# Side-chain edits in a minibinder against a DUF4258 domain-containing protein

The target is a DUF4258 domain-containing protein from Actinomycetes.

Target sequence: MISDVIEWDENNLDHACRRLTAVEIEQVISNAASYRRHRRYPDRVLFTDSAHGGKRATVVARYDAGRRRIRPITAWEEP

Starting binder sequence: SIKEKMVEVARQNPGKTFIETVNLFVEEFPQYSNPEAMDALAELAESPDGKVEAKPEPNDGDKVLRLYAKQ

Here is the predicted structure of the unmutated complex.
Amino acid sequence: MISDVIEWDENNLDHACRRLTAVEIEQVISNAASYRRHRRYPDRVLFTDSAHGGKRATVVARYDAGRRRIRPITAWEEP
Amino acid sequence: SIKEKMVEVARQNPGKTFIETVNLFVEEFPQYSNPEAMDALAELAESPDGKVEAKPEPNDGDKVLRLYAKQ
Repeated sequence: MISDVIEWDENNLDHACRRLTAVEIEQVISNAASYRRHRRYPDRVLFTDSAHGGKRATVVARYDAGRRRIRPITAWEEP
Repeated sequence: SIKEKMVEVARQNPGKTFIETVNLFVEEFPQYSNPEAMDALAELAESPDGKVEAKPEPNDGDKVLRLYAKQ
């Protein structure tokens, strides 16, 4: 279910969107059925799913479960 | 078409997020899944001649992208 808020501001927009657009990142996070925890940084999660155009991608985001906020950090297209 | 329906949902519900707009869409048109609705909305928002614009609002404390139907 899509219920968490995806947060964007001047602190994350430019570097998170170097490879995917903000819209594609919204799409991947919204389409993902689940996420996995980052191995090294416990406040980070990874989403892997489809974006438009047949593209599959992974988004790394900081997840604040208490505030129900997802802050994208970086993203890349999967082969 | 799903895109024509989505533009109308965005027009009737200006200033909503992607997630809010998709939830409103599938509530009205339950024959579509959330991923189908999200894909249609994303294509509209990214297309140069699309009829939906995604932008932040000035002074919006929520720090989110909000959607508006063009025209």

Every structure and binding verdict here is a prediction from a modelled interface, not a measurement.

## Leu65Tyr

Does Leu65Tyr make a better binder, a worse one or an equivalent? A far worse one, by prediction. In the starting design, our first template, Leu65 on the second strand rests against target Trp8. With tyrosine, the binder finds no reliable placement, perhaps because a hydroxyl is hard to bury beside that greasy ring.

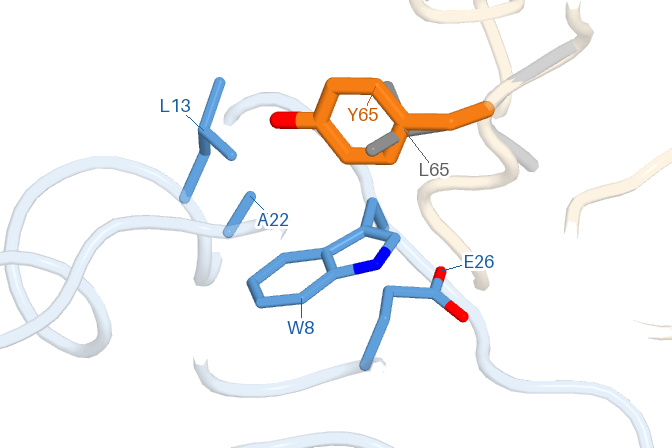
Leu65Tyr overlaid on the template's pose, with the old side chain gray, the new one orange, and target Trp8, Leu13, Ala22 and Glu26 blue. The close-ups each come from a single predicted structure, whose polar contacts are dashed; the text follows the consensus of the predictions, so the two can differ.

## Ser1Met + Glu46Thr + Asp62Phe + Leu65Phe

Is Ser1Met + Glu46Thr + Asp62Phe + Leu65Phe a weaker or stronger partner? Far stronger, the model suggests, and it becomes the template.

In the binder's third helix, Thr46 keeps contact with target Val23. It gives up the glutamate's hydrogen bonds to target Thr21 and His52, but also removes a negative charge near target Glu24. On the second strand, Phe62 exchanges a salt bridge and hydrogen bond with target Arg69 for packing against Glu7, Trp8, Asp9 and Arg71, while Phe65 reaches target Ala22 as well as Trp8. Binder residue 1 has no lasting contact in either form.

Less repulsion and broader packing may both help, but the binder also shifts, and no single edit can take the credit.

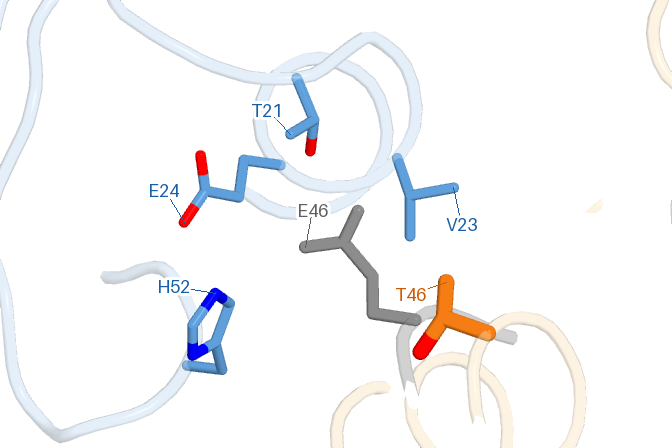
Glu46Thr beside target Thr21, Val23, Glu24 and His52.

## Glu20Lys + Asp39Lys + Asn59Asp + Phe65Ile

Suppose Glu20Lys + Asp39Lys + Asn59Asp + Phe65Ile were present: would the binder be poorer? Yes, far poorer in the prediction. The template's Glu20 and Asn59 only graze the target, whereas Asp39 hydrogen-bonds to target Gln27 and Phe65 lies against target Trp8 and Ala22. Disturbing these firmer contacts may be the cost, but the candidate has no dependable pose to inspect.

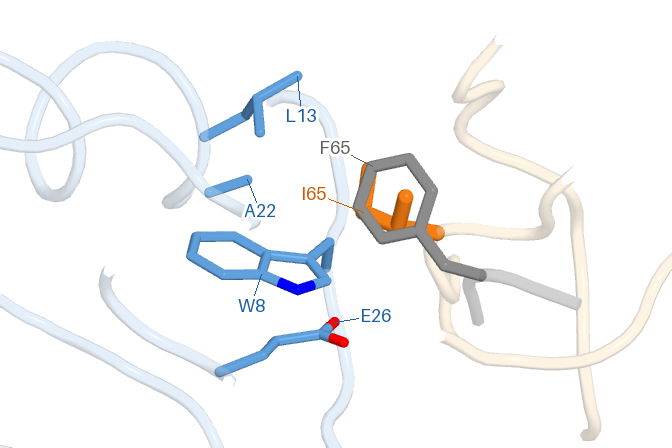
Phe65Ile among target Trp8, Leu13, Ala22 and Glu26.

## Asp39Tyr

What verdict would you give Asp39Tyr? Unfavourable: predicted binding falls steeply. Asp39, in the binder's third helix, hydrogen-bonds to target Gln27, and with tyrosine no convincing complex emerges. A bulky ring probably cannot reproduce the short carboxylate's geometry.

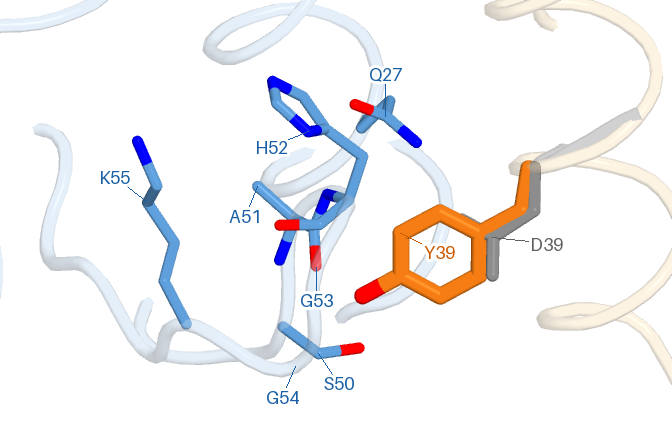
Asp39Tyr overlaid on the template's pose, near target Gln27, Ala51 and His52.

## Asn34His + Pro35Asp + Phe62Gln + Phe65Leu

How would you characterise Asn34His + Pro35Asp + Phe62Gln + Phe65Leu? Unfavourable: modelled binding suffers badly. Binder His34 loses the asparagine's hydrogen bonds to target Ser30 and Asn31, and Asp35 only brushes Asn31, where proline sat snugly. Binder Gln62 keeps target Glu7 and hydrogen-bonds to Arg71, while Leu65 lies against target Ala22, Val23 and Glu26. In the shifted complex, neither side chain covers target Trp8, a plausible cost that cannot be separated from the others.

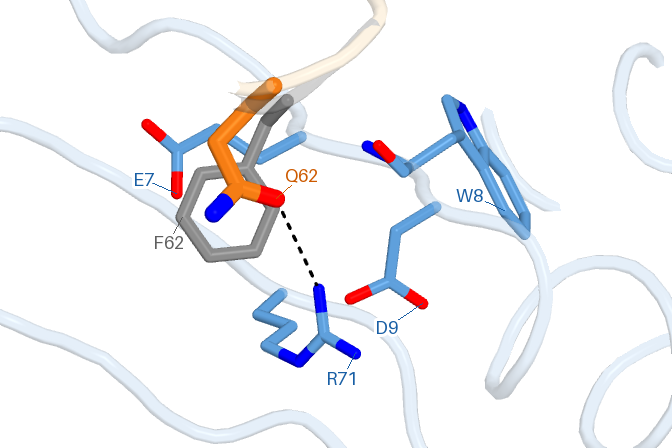
Phe62Gln beside target Glu7, Trp8, Asp9 and Arg71.

## Phe18Lys

Is Phe18Lys better, worse or equivalent? Much worse, as computed. Phe18, in the binder's second helix, leans on target Val23 and Glu26. Lysine might seem a good partner for that glutamate, yet the candidate cannot be placed with confidence. The patch seems to need a broad nonpolar face more than an opposite charge.

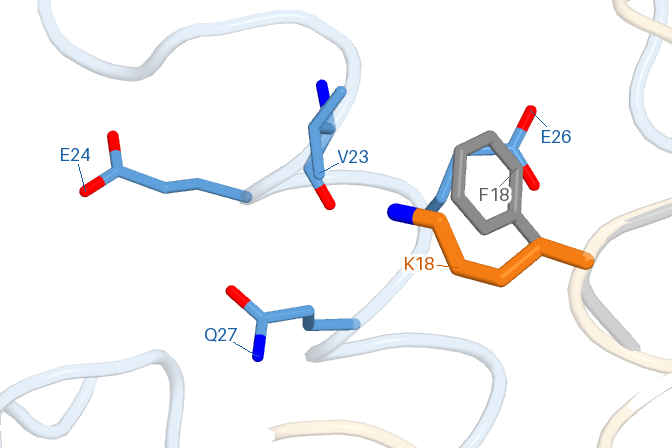
Phe18Lys overlaid on the template's pose, near target Val23, Glu24, Glu26 and Gln27.

## Ile19Phe

Does Ile19Phe give a weaker or stronger partner? Far weaker, the prediction suggests. Ile19, also in the second helix, touches target Ile6 and Ser30, whereas phenylalanine meets target Ile2. The binder moves, and although its Phe18 and Met38 gain contacts, its Asn34 loses hydrogen bonds to target Ser30 and Asn31. The larger ring may be hard to accommodate without disturbing its neighbours.

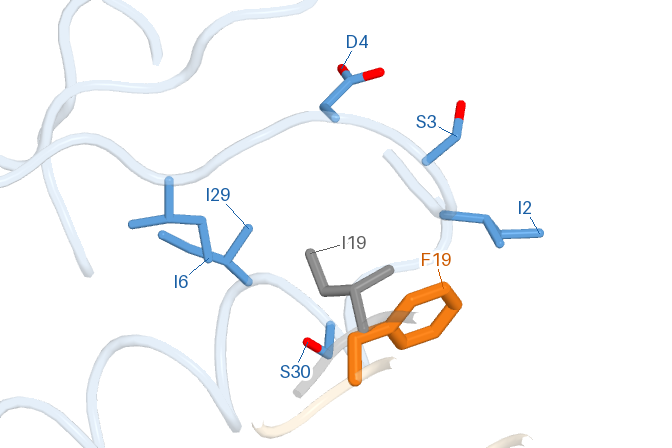
Ile19Phe near target Ile2, Ile6, Ile29 and Ser30.

## Leu67Phe

Suppose Leu67Phe were present: would binding be poorer? No, it is predicted to be better, and this candidate becomes the template. Leu67, on the binder's second strand, makes no consistent contact, but phenylalanine reaches target Val23 and probably buries more of that nonpolar side chain. Elsewhere, binder Phe18 gains target Gln27 and Ser30, and Met38 also gains Ser30. Binder Ile19 leaves target Ile6, and Asn34 gives up its hydrogen bonds to Ser30, so those bonds appear dispensable.

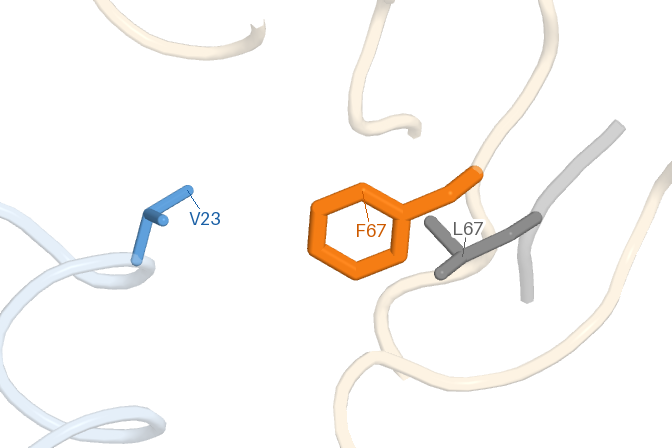
Leu67Phe beside target Val23.

## Phe62Gly

What is your verdict on Phe62Gly? Unfavourable: computed binding drops sharply. The binder's ring spans target Glu7, Trp8, Asp9 and Arg71, while glycine scarcely reaches Glu7 and Trp8. Removing the side chain sacrifices packing and may also loosen the strand.

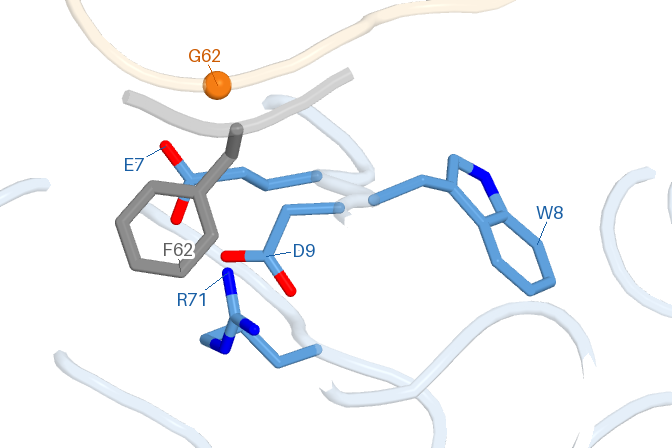
Phe62Gly with target Glu7, Trp8, Asp9 and Arg71.

## Phe62Val

How would you describe the effect of Phe62Val? Neutral: predicted binding is essentially unaltered, and the template keeps Phe62. Of the ring's partners, valine retains only target Glu7, while binder Thr46 moves from target Val23 to His52. The full ring therefore seems unnecessary. Unlike glycine, valine suits a strand and offers some packing, which may be enough.

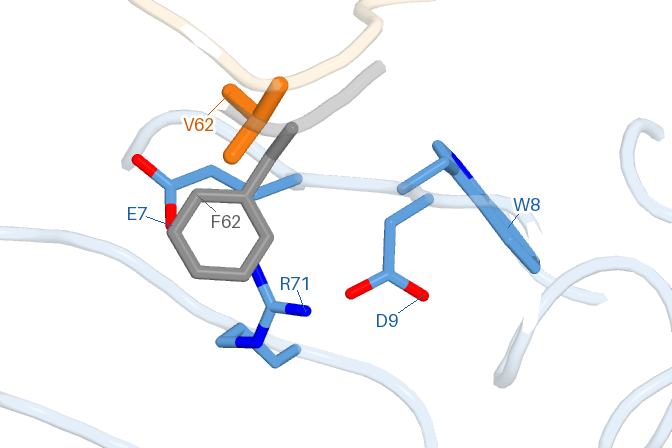
Phe62Val with target Glu7, Trp8, Asp9 and Arg71.

## Ile19Gln

Would you rate Ile19Gln better, worse or equivalent? About equivalent in the model, so Ile19 stays. In the current template, isoleucine touches target Met1, Ser3 and Ser30. Glutamine instead hydrogen-bonds to Ser30, apparently a fair exchange on this partly polar surface.

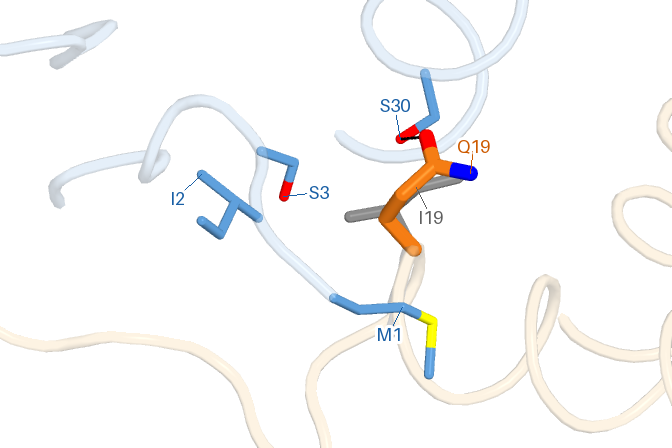
Ile19Gln near target Met1, Ile2, Ser3 and Ser30.

## Phe65Met

Is the Phe65Met candidate a weaker or stronger partner? Apparently neither, by prediction, and the template stands. Phenylalanine contacts target Trp8, Leu13 and Ala22, whereas methionine contacts Trp8 and Glu26. Binder Pro56 picks up target Leu13, and Phe62 loses target Arg71. A flexible nonpolar chain that still covers Trp8 seems an adequate substitute.

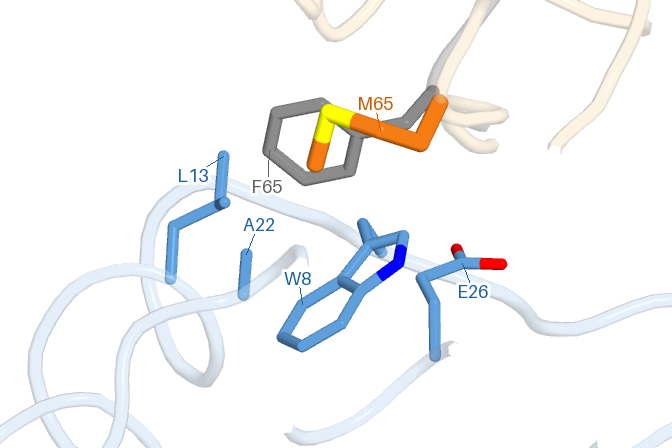
Phe65Met among target Trp8, Leu13, Ala22 and Glu26.

## Ala42Arg

With Ala42Arg present, would this be a poorer binder? Yes, it is expected to be much poorer. Ala42, in the binder's third helix, sits against target His52, and arginine leaves no trustworthy binding arrangement. There is probably too little room for a long, charged side chain.

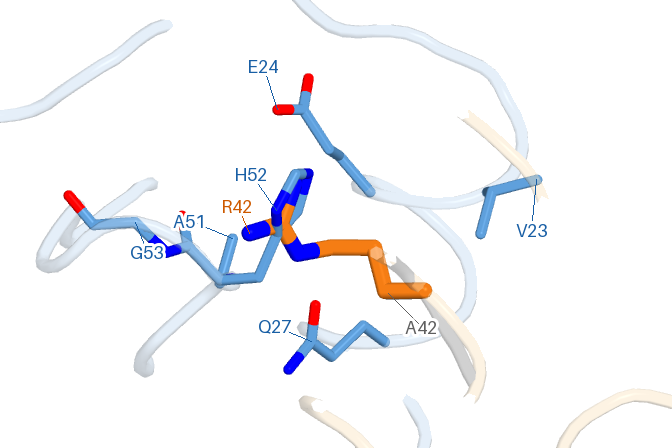
Ala42Arg overlaid on the template's pose, near target Val23, Glu24, Gln27 and His52.

## Ile19Phe + Met38Ser + Asp39Thr + Thr46His

What verdict fits Ile19Phe + Met38Ser + Asp39Thr + Thr46His? Unfavourable: predicted binding goes down. Binder Phe19 now meets target Asp4, Ile6, Ile29 and Ser30. Binder His46 keeps target Val23, adds Glu24 and His52, and hydrogen-bonds to Thr21.

Against that, binder Ser38 offers only a hydrogen bond to target Asn31, where methionine spread across Met1, Gln27, Ser30 and Asn31, and Thr39 loses the hydrogen bond to target Gln27. These losses may outweigh the gains, though the edits' separate effects are unresolved.

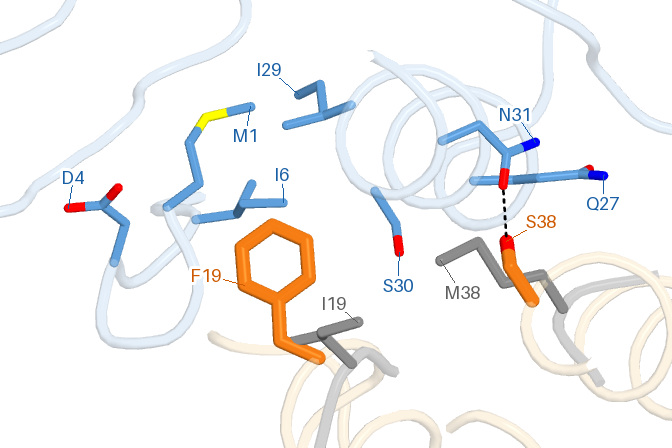
Ile19Phe + Met38Ser near target Met1, Ile6, Gln27, Ser30 and Asn31.

## Ile19Gln + Asn34Asp + Phe62Ser + Phe65Leu

How would you characterise Ile19Gln + Asn34Asp + Phe62Ser + Phe65Leu? Unfavourable: computed binding suffers heavily. Binder Gln19 merely skims target Ser30, and Asp34 loses the asparagine's contact with target Met1. Binder Ser62 holds only target Glu7, with a hydrogen bond, and Leu65 trades target Trp8 and Leu13 for Val23 and Glu26. Since Ile19Gln alone is neutral, suspicion falls on the other edits or their combination, which again uncovers Trp8.

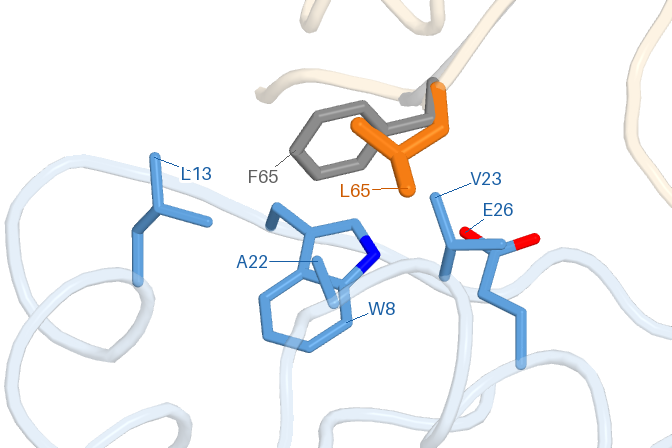
Phe65Leu among target Trp8, Leu13, Ala22, Val23 and Glu26.

## Ile19Lys

Does Ile19Lys make the binder better, worse or equivalent? Roughly equivalent, as modelled, so it is not carried forward. Lysine exchanges target Met1 and Ser3 for Ile2, stays against Ser30 and hydrogen-bonds to its backbone. Like glutamine, it may fit because it is flexible and can find a polar partner.

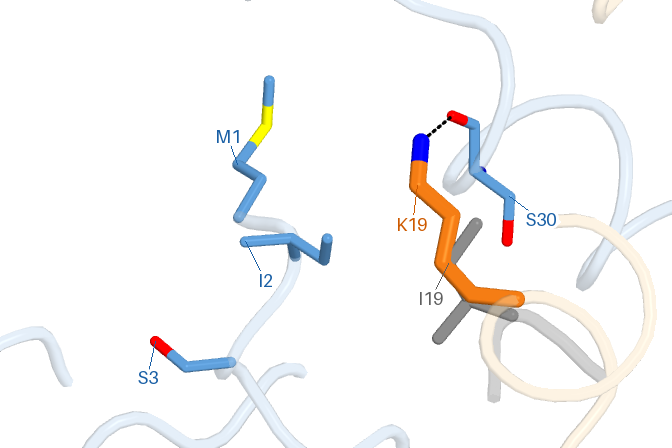
Ile19Lys near target Met1, Ile2, Ser3 and Ser30.

## Ala45Leu

Is Ala45Leu a weaker or stronger partner? Far weaker, it appears from the model. Ala45, in the binder's third helix, touches target Val23, and with leucine no credible pose is found. Leucine suits valine chemically, so the likely problem is size: it may hold the helices apart.

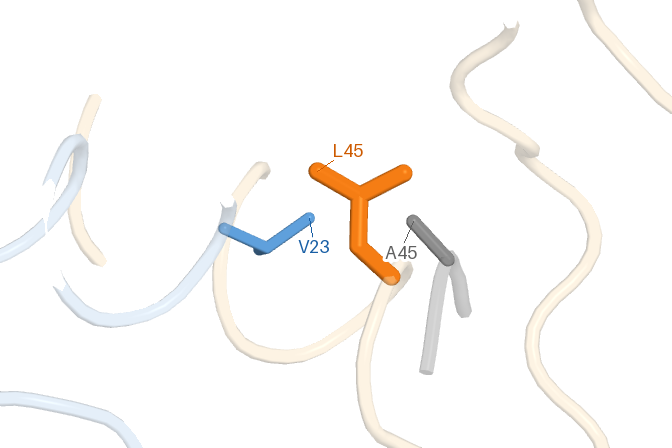
Ala45Leu beside target Val23.

## Ser1Met + Glu46Thr + Asp62Phe + Leu65Phe + Leu67Phe

The best design carries these edits and is predicted to bind far better than the start, with a confidently modelled interface.

Final sequence: MIKEKMVEVARQNPGKTFIETVNLFVEEFPQYSNPEAMDALAELATSPDGKVEAKPEPNDGFKVFRFYAKQ

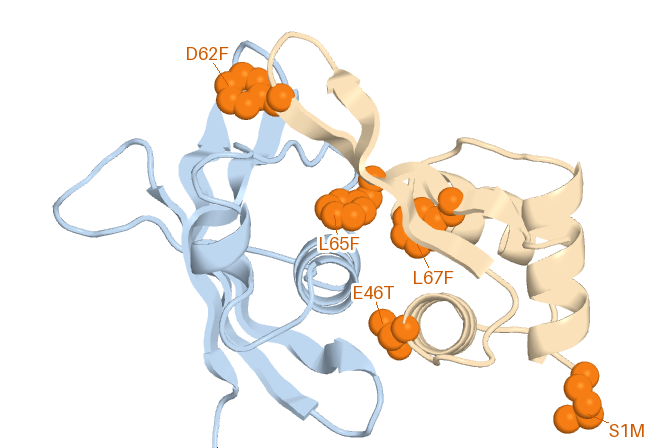
The whole final complex, with the target pale blue, the binder pale orange and side chains that differ from the start as orange spheres.

What, then, does this target want? The predictions favour nonpolar cover for target Val23, from binder Phe18 and Phe67, and for target Trp8, from phenylalanine or methionine at binder position 65. Nearby, binder Lys63 pairs its backbone with Trp8, and position 62 accepts phenylalanine or valine.

Along the binder's third helix, they favour small alanines at 42 and 45, and Asp39 for its hydrogen bond to target Gln27. Met38 and Thr46 also belong to the best interface, although their evidence comes only from combined edits. Binder position 19 accepts isoleucine, glutamine or lysine.

The predictions argue against lysine at binder position 18, phenylalanine at 19, glycine at 62, tyrosine at 65, and bulky replacements at 39, 42 or 45.